Designing a minibinder for a lysozyme inhibitor LprI family protein

The target is a lysozyme inhibitor LprI family protein from Enterobacterales.

Target sequence: MKKILVFLLVMSPAAYVSASECGDAMTQSAMNECVLKEYKASDKTLNQTYREVFKHTEGDQRKLLKAAQNAWIGYRDSDCKFQSYRSGEGAVRPMNMALCLKEKTIQRTTELKKMLDCPEGDVSCPI

Starting binder: MTIQEKIIKFIKENLGGKMSPHQLKFYLRRIKKMSKKKAIEFLKNIEKDVENLKNYNFTDEEVKKLKKKFDELFKEVEKQ

The two are predicted to dock like this:
Amino acid sequence: MKKILVFLLVMSPAAYVSASECGDAMTQSAMNECVLKEYKASDKTLNQTYREVFKHTEGDQRKLLKAAQNAWIGYRDSDCKFQSYRSGEGAVRPMNMALCLKEKTIQRTTELKKMLDCPEGDVSCPI
Amino acid sequence: MTIQEKIIKFIKENLGGKMSPHQLKFYLRRIKKMSKKKAIEFLKNIEKDVENLKNYNFTDEEVKKLKKKFDELFKEVEKQ
Repeated sequence: MKKILVFLLVMSPAAYVSASECGDAMTQSAMNECVLKEYKASDKTLNQTYREVFKHTEGDQRKLLKAAQNAWIGYRDSDCKFQSYRSGEGAVRPMNMALCLKEKTIQRTTELKKMLDCPEGDVSCPI
Repeated sequence: MTIQEKIIKFIKENLGGKMSPHQLKFYLRRIKKMSKKKAIEFLKNIEKDVENLKNYNFTDEEVKKLKKKFDELFKEVEKQ
């Protein structure tokens, strides 16, 4: 009577790895494709998280959230262009740009998620 | 030192000054998780990038010097 279907739990290893998952990418071209995909995925997660925070705002606070997010996007894009400027020509620069964008995007997502995890009435939280 | 640690040390000492912090962090994390065989293959691809594309803005003389250092490292790590 203990025929527990355990095999589904064992198959979950595939869902675990994140920041270093370009492990199969050995060439510059393959790394560029992988890192770009990882950045796009992180950007999607950011936008989803931002929309959740947005739902907890209204009126003037919502306008301030939009303004802060727009300013942050401008900062992210400009700073990553600056940080990647001295990378070599060709394929290395796009990879370094995408790595920078991904790292900043994950950091911002973490900041926004902390707002969603705040207990009701915590005065250190904006929402 | 492990093969991966030797490769990491080489990259830091010889290429790190030409890499962005994001690139260096990305490469080092990947090499730490690679098998010996994969790490050596990855290093061969990095050597191609240094030689063929001049991706790191080395002079021709610097590339020749690096080529010798690559060859020495490959002899060491492939022997093990």

All structures and binding effects here are model predictions, so experiments could show something different.

1. The first variant changes the binder's G to P at position 17 and H to Y at 22. G17 has no steady contact, while H22, in helix 2, rests against target Q83, L99, C100 and E103, hydrogen-bonding to the last. The modelled interaction gets stronger, and this becomes the template. Y22 keeps the packing without the hydrogen bond, P17's backbone bonds to target R86, and binder R29 pairs with target E21. Either substitution could be responsible.

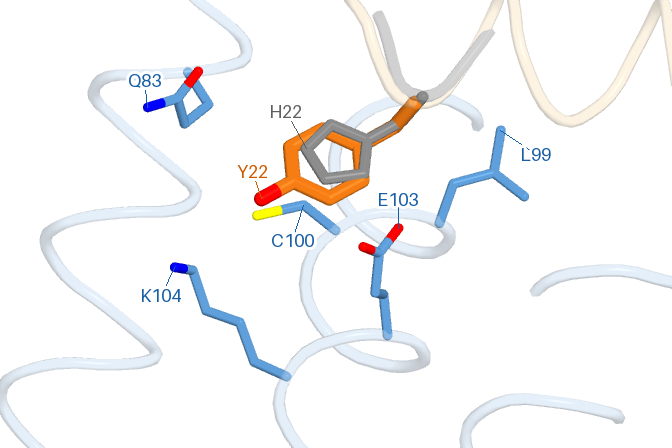
H to Y at 22 beside target Q83, L99, C100 and E103, with the old side chain gray, the new orange and the target blue. Throughout, dashed lines are the polar contacts of just the one model drawn; the text counts only contacts that most of the models share.

2. Next come Y to V at 22 and F to N at 26. Y22 covers the patch just described, and F26 lies against target E21, C22, M31, V35, M95 and L99. The pair is computed to be very unfavorable, with no reliable pose. Shrinking both rings probably leaves too much greasy surface uncovered.

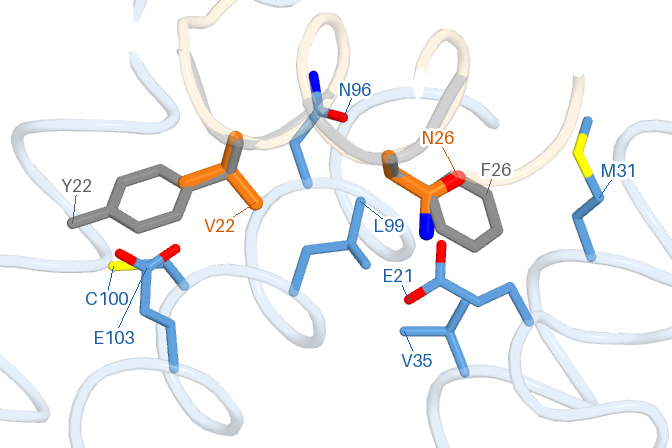
Y to V at 22 and F to N at 26, overlaid on the template's pose, near target M31, V35 and L99.

3. P to Y at 17 replaces the residue bonded to target R86, and F to Y at 26 adds a hydroxyl to the ring by target M31. The modelled interaction gets weaker. The R86 bond disappears, and binder Y26, R29 and R30 all lose target E21. The hydroxyl may suit this nonpolar site poorly, though losing proline could also matter.

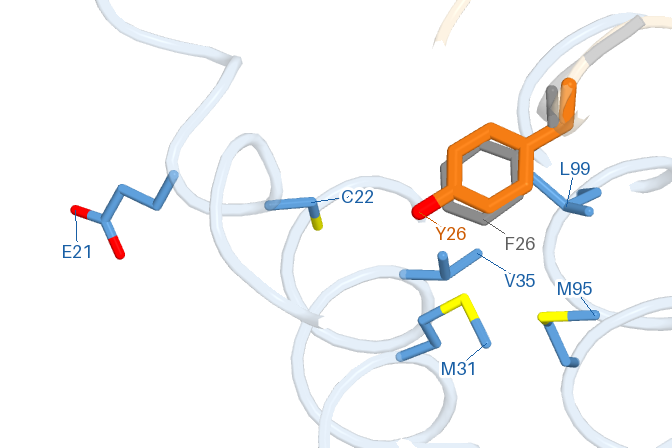
F to Y at 26 among target M31, V35, M95 and L99.

4. I to V at 7 alters a position without steady target contact. It comes with N to D at 55, a loop residue touching target V92 and bonding to A91's backbone. The combination is predicted to be helpful and becomes the template. D55 adds packing on target G90 and a bond to V92's backbone, plausibly because a carboxylate accepts hydrogen bonds well from backbone amides.

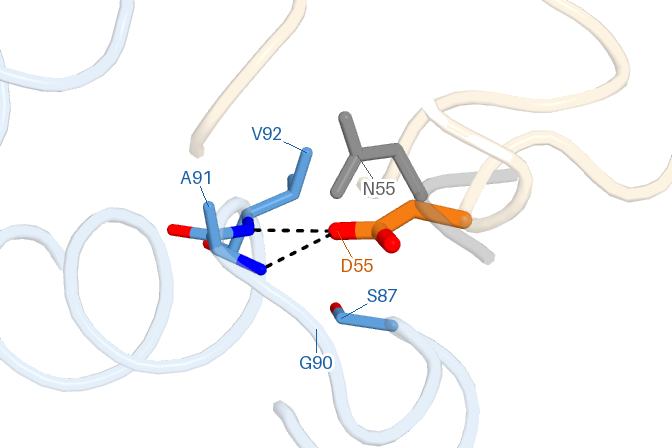
N to D at 55 beside target G90, A91 and V92.

5. Y to F at 27 and M to A at 34 change residues that contact target M31 and M95, and target M26, respectively. The modelled interaction gets much weaker. F27 keeps both partners, but A34 no longer reaches the target. Lost cover over M26 is a possible cause, as is the missing hydroxyl.

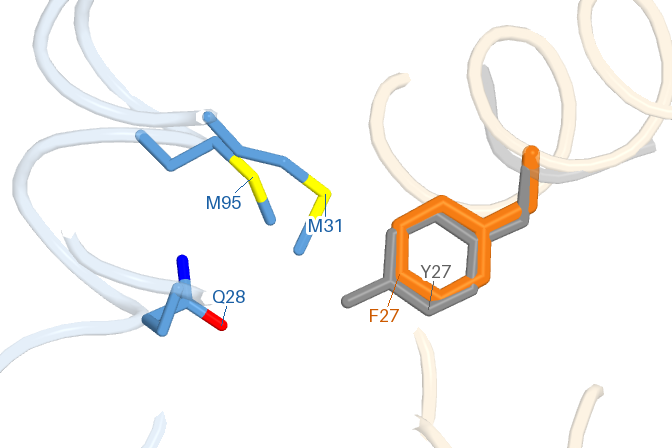
Y to F at 27 near target Q28, M31 and M95.

6. Y to L at 27 replaces the ring against target M31 and M95, alongside N to D at 57, which has no steady contact. This is predicted to be very harmful, and no convincing complex emerges. Leucine may fit the methionines less well than a flat ring.

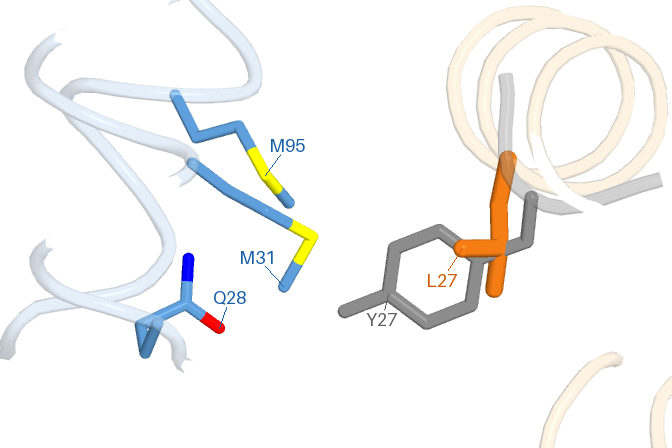
Y to L at 27, overlaid on the template's pose, near target M31 and M95.

7. This variant has F to I at 26, in the hydrophobic patch around target M31, and L to T at 53, which touches target Q28. The computed effect is strongly unfavorable, leaving the pose uncertain. Isoleucine is greasy but probably cannot fill the ring's space, and threonine also gives up nonpolar surface.

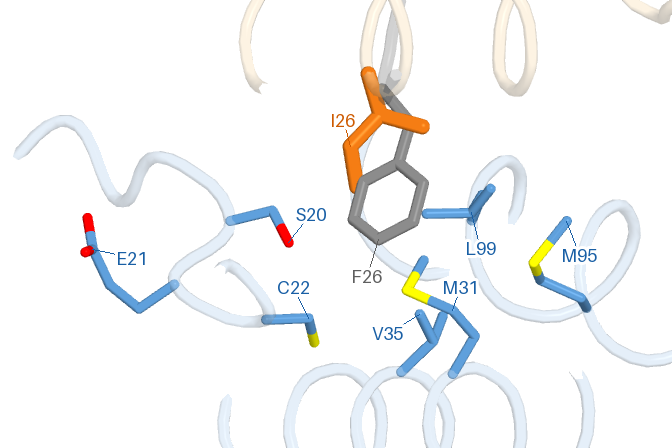
F to I at 26 with target M31, V35, M95 and L99.

8. Y to F at 22, over target L99 and C100, accompanies Y to R at 56, which only grazes target V92. The modelled interaction weakens sharply. Both positions keep their contacts, although binder M34 loses target M26 and binder D55 loses its V92 bond. These shifts do not identify the culprit.

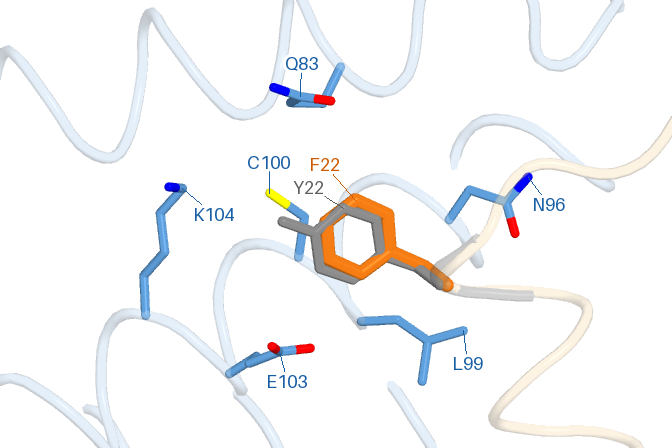
Y to F at 22 beside target Q83, L99, C100 and E103.

9. Y to M at 22 revisits the same patch, while F to Y at 42 changes a helix 3 ring nestled against target M26 and M31. Together they are predicted to be very harmful, giving no dependable pose. A flexible chain at 22 or a hydroxyl among methionines could each be costly.

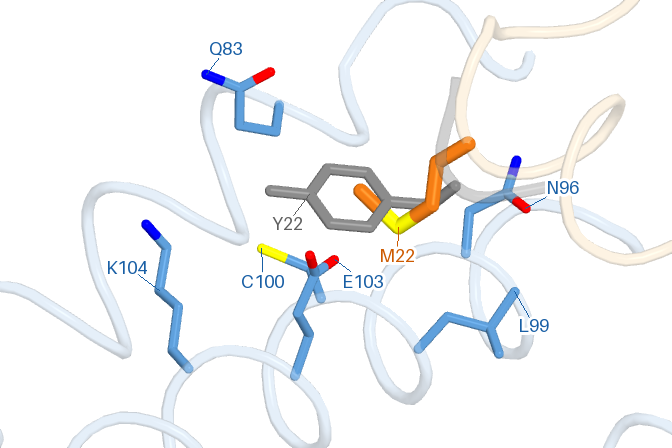
Y to M at 22 near target L99, C100 and E103.

10. Q to E at 23 and E to D at 41 affect residues touching target M95 and M26, respectively. The result is computed to be very unfavorable. E23 trades M95 for a hydrogen bond to target N96, D41 hardly reaches M26, and binder M34 loses M26 too. The new bond apparently cannot offset the lost packing.

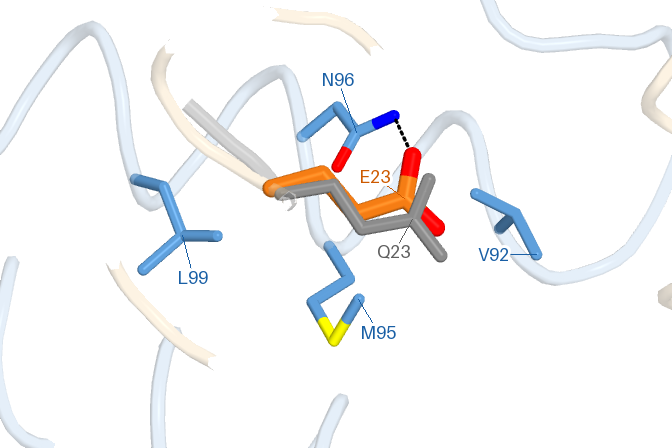
Q to E at 23 near target M95 and N96.

11. Y to I at 22 replaces the ring on target Q83, L99, C100 and E103, and T to S at 59 alters a loop position without steady contact. The modelled interaction gets stronger, making this the template. I22 keeps the last three partners and swaps Q83 for N96. A compact, branched side chain may fit more snugly, though S59 could contribute.

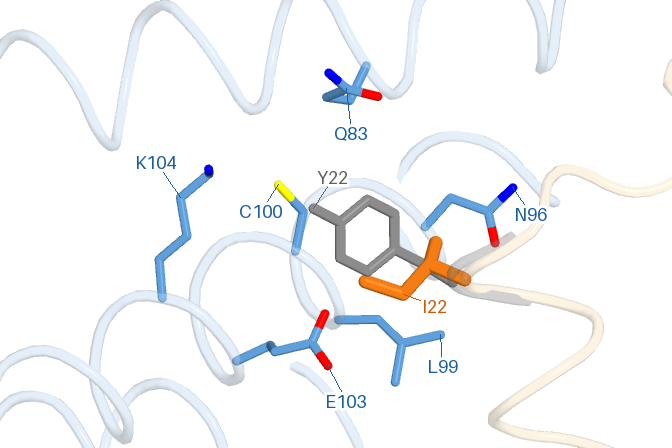
Y to I at 22 among target N96, L99, C100 and E103.

12. K to R at 25, the salt-bridge partner of target E103, is paired with N to D at the noncontacting position 57. The pair is predicted to be harmless but no gain, so the template stays. R25 keeps the bridge, suggesting either positive residue serves. D57 still touches nothing steadily, which points to L27 as the likelier problem in variant 6.

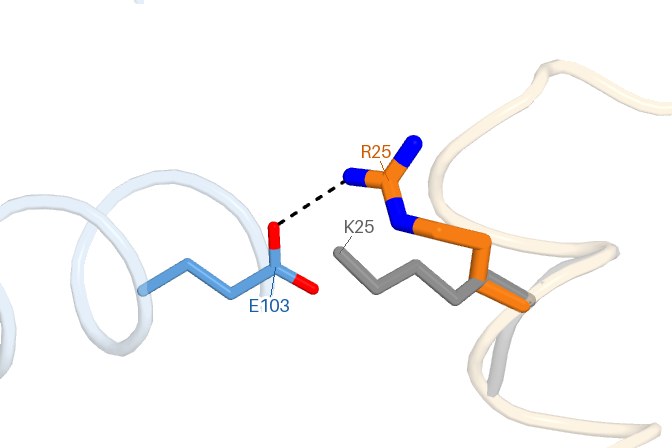
K to R at 25 opposite target E103.

13. S to T at 20 changes a loop residue hydrogen-bonded to target N96, again with N to D at 57. The modelled interaction gets weaker. T20 keeps the bond, but binder R30 stops packing against target C22. Since D57 was just tolerated, threonine's extra methyl is the main suspect.

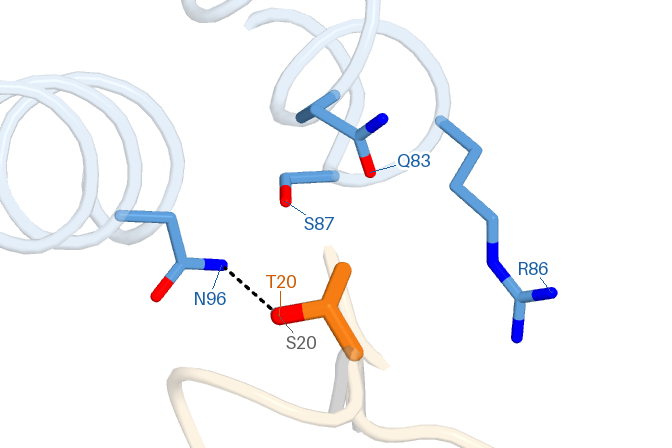
S to T at 20 near target S87 and N96.

14. R to N at 30 replaces a side chain bonded to the backbone of target E21, C22, G23 and A25. Its companion, K to H at 33, is at a noncontacting position. The prediction is strongly unfavorable. N30 merely touches target G23, probably being too short to span that loop's carbonyls.

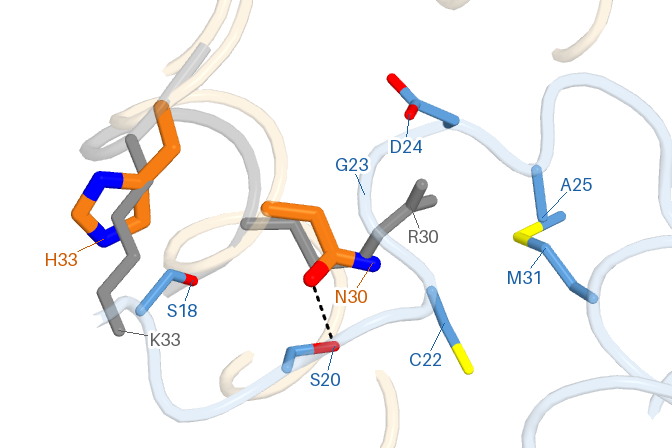
R to N at 30 and K to H at 33 near target C22, G23 and A25.

15. R to K at 30 alters the same backbone-binding residue, with M to L at 19, which lacks steady target contact. The modelled interaction gets far weaker, with no trustworthy pose. Lysine keeps the charge but offers fewer hydrogen-bonding directions, and L19 might disturb the binder's own loop.

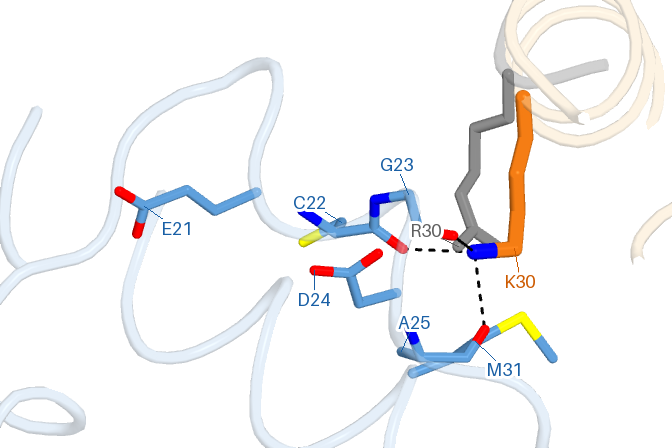
R to K at 30 beside target E21, C22, G23 and A25.

16. S to T at 20, the partner of target N96, now comes with D to G at 49, which brushes target Q28. This is computed to be very unfavorable. T20 loses the hydrogen bond, and binder N45 and L53 stop packing on target M26 and Q28. Glycine may loosen helix 3, compounding a cost from threonine.

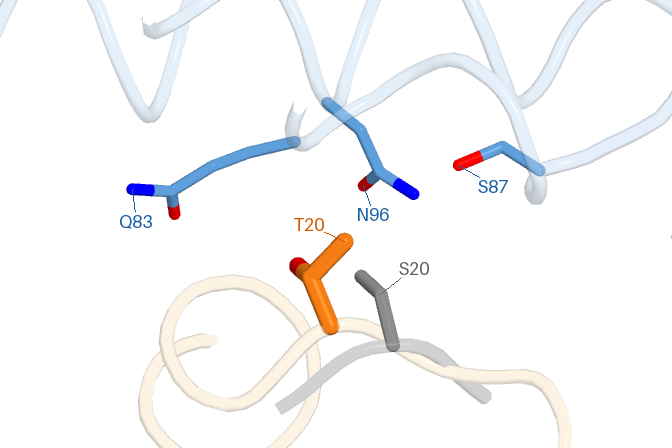
S to T at 20 with target Q83, S87 and N96.

17. F to Y at 42, against target M26 and M31, is combined with D to E at 49, at the edge of target Q28. The substitutions are predicted to be very harmful, and the binder finds no clear placement. Both variants carrying Y42 behave this way, suggesting its hydroxyl is poorly accommodated.

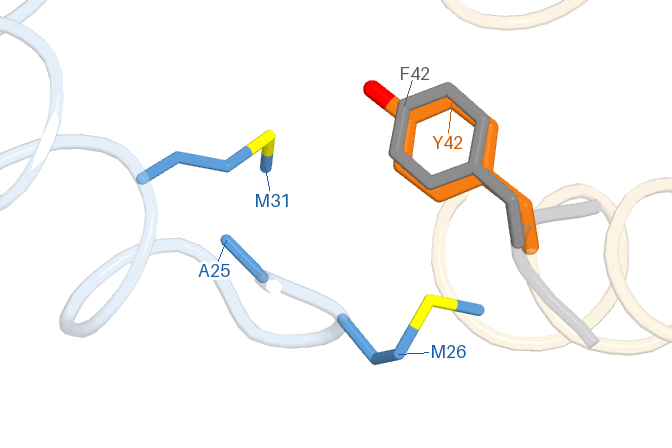
F to Y at 42 near target A25, M26 and M31.

18. R to K at 30, facing the target's E21 to A25 backbone, is joined by K to E at the noncontacting position 32. The modelled interaction gets weaker. K30 bonds to target C22 and A25 but no longer to E21 or G23. Every variant replacing R30 scores a predicted loss, consistent with this loop preferring arginine's broad, forked tip.

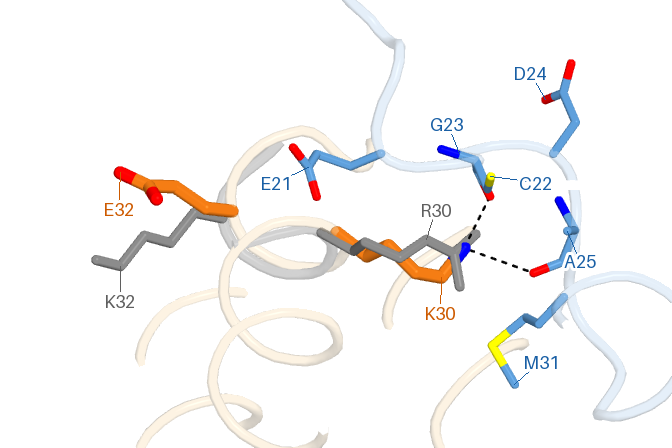
R to K at 30 and K to E at 32 near target E21, C22 and A25.

The best design is variant 11, predicted to bind much better than the start and with a confidently modelled interface. It carries I to V at 7, G to P at 17, H to I at 22, N to D at 55 and T to S at 59.

Final binder: MTIQEKVIKFIKENLGPKMSPIQLKFYLRRIKKMSKKKAIEFLKNIEKDVENLKDYNFSDEEVKKLKKKFDELFKEVEKQ

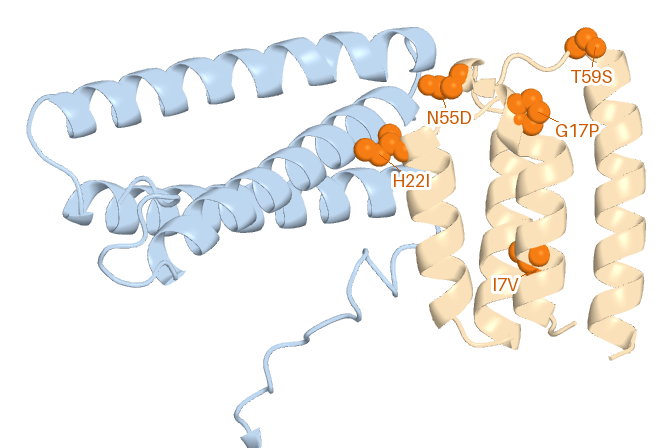
The final complex, with the target pale blue, the binder pale orange and side chains that differ from the start as orange spheres.

The substitutions came in pairs, so single-position preferences are inferences. The predictions favor a hydrophobic center: binder F26 and Y27 over target M31 and M95, I22 against target L99 and C100, and F42 and M34 covering target M26, with E41 alongside. Around it they favor binder R30 on the backbone of the target's E21 to A25 loop, D55 on the backbone of target G90 to V92, a small S20 bonding to target N96, and K or R at 25 opposite target E103. They argue against replacing the rings at 26 and 27 with smaller side chains, adding hydroxyls at 26 or 42, trimming the residues around target M26, or giving up arginine at 30, even for lysine.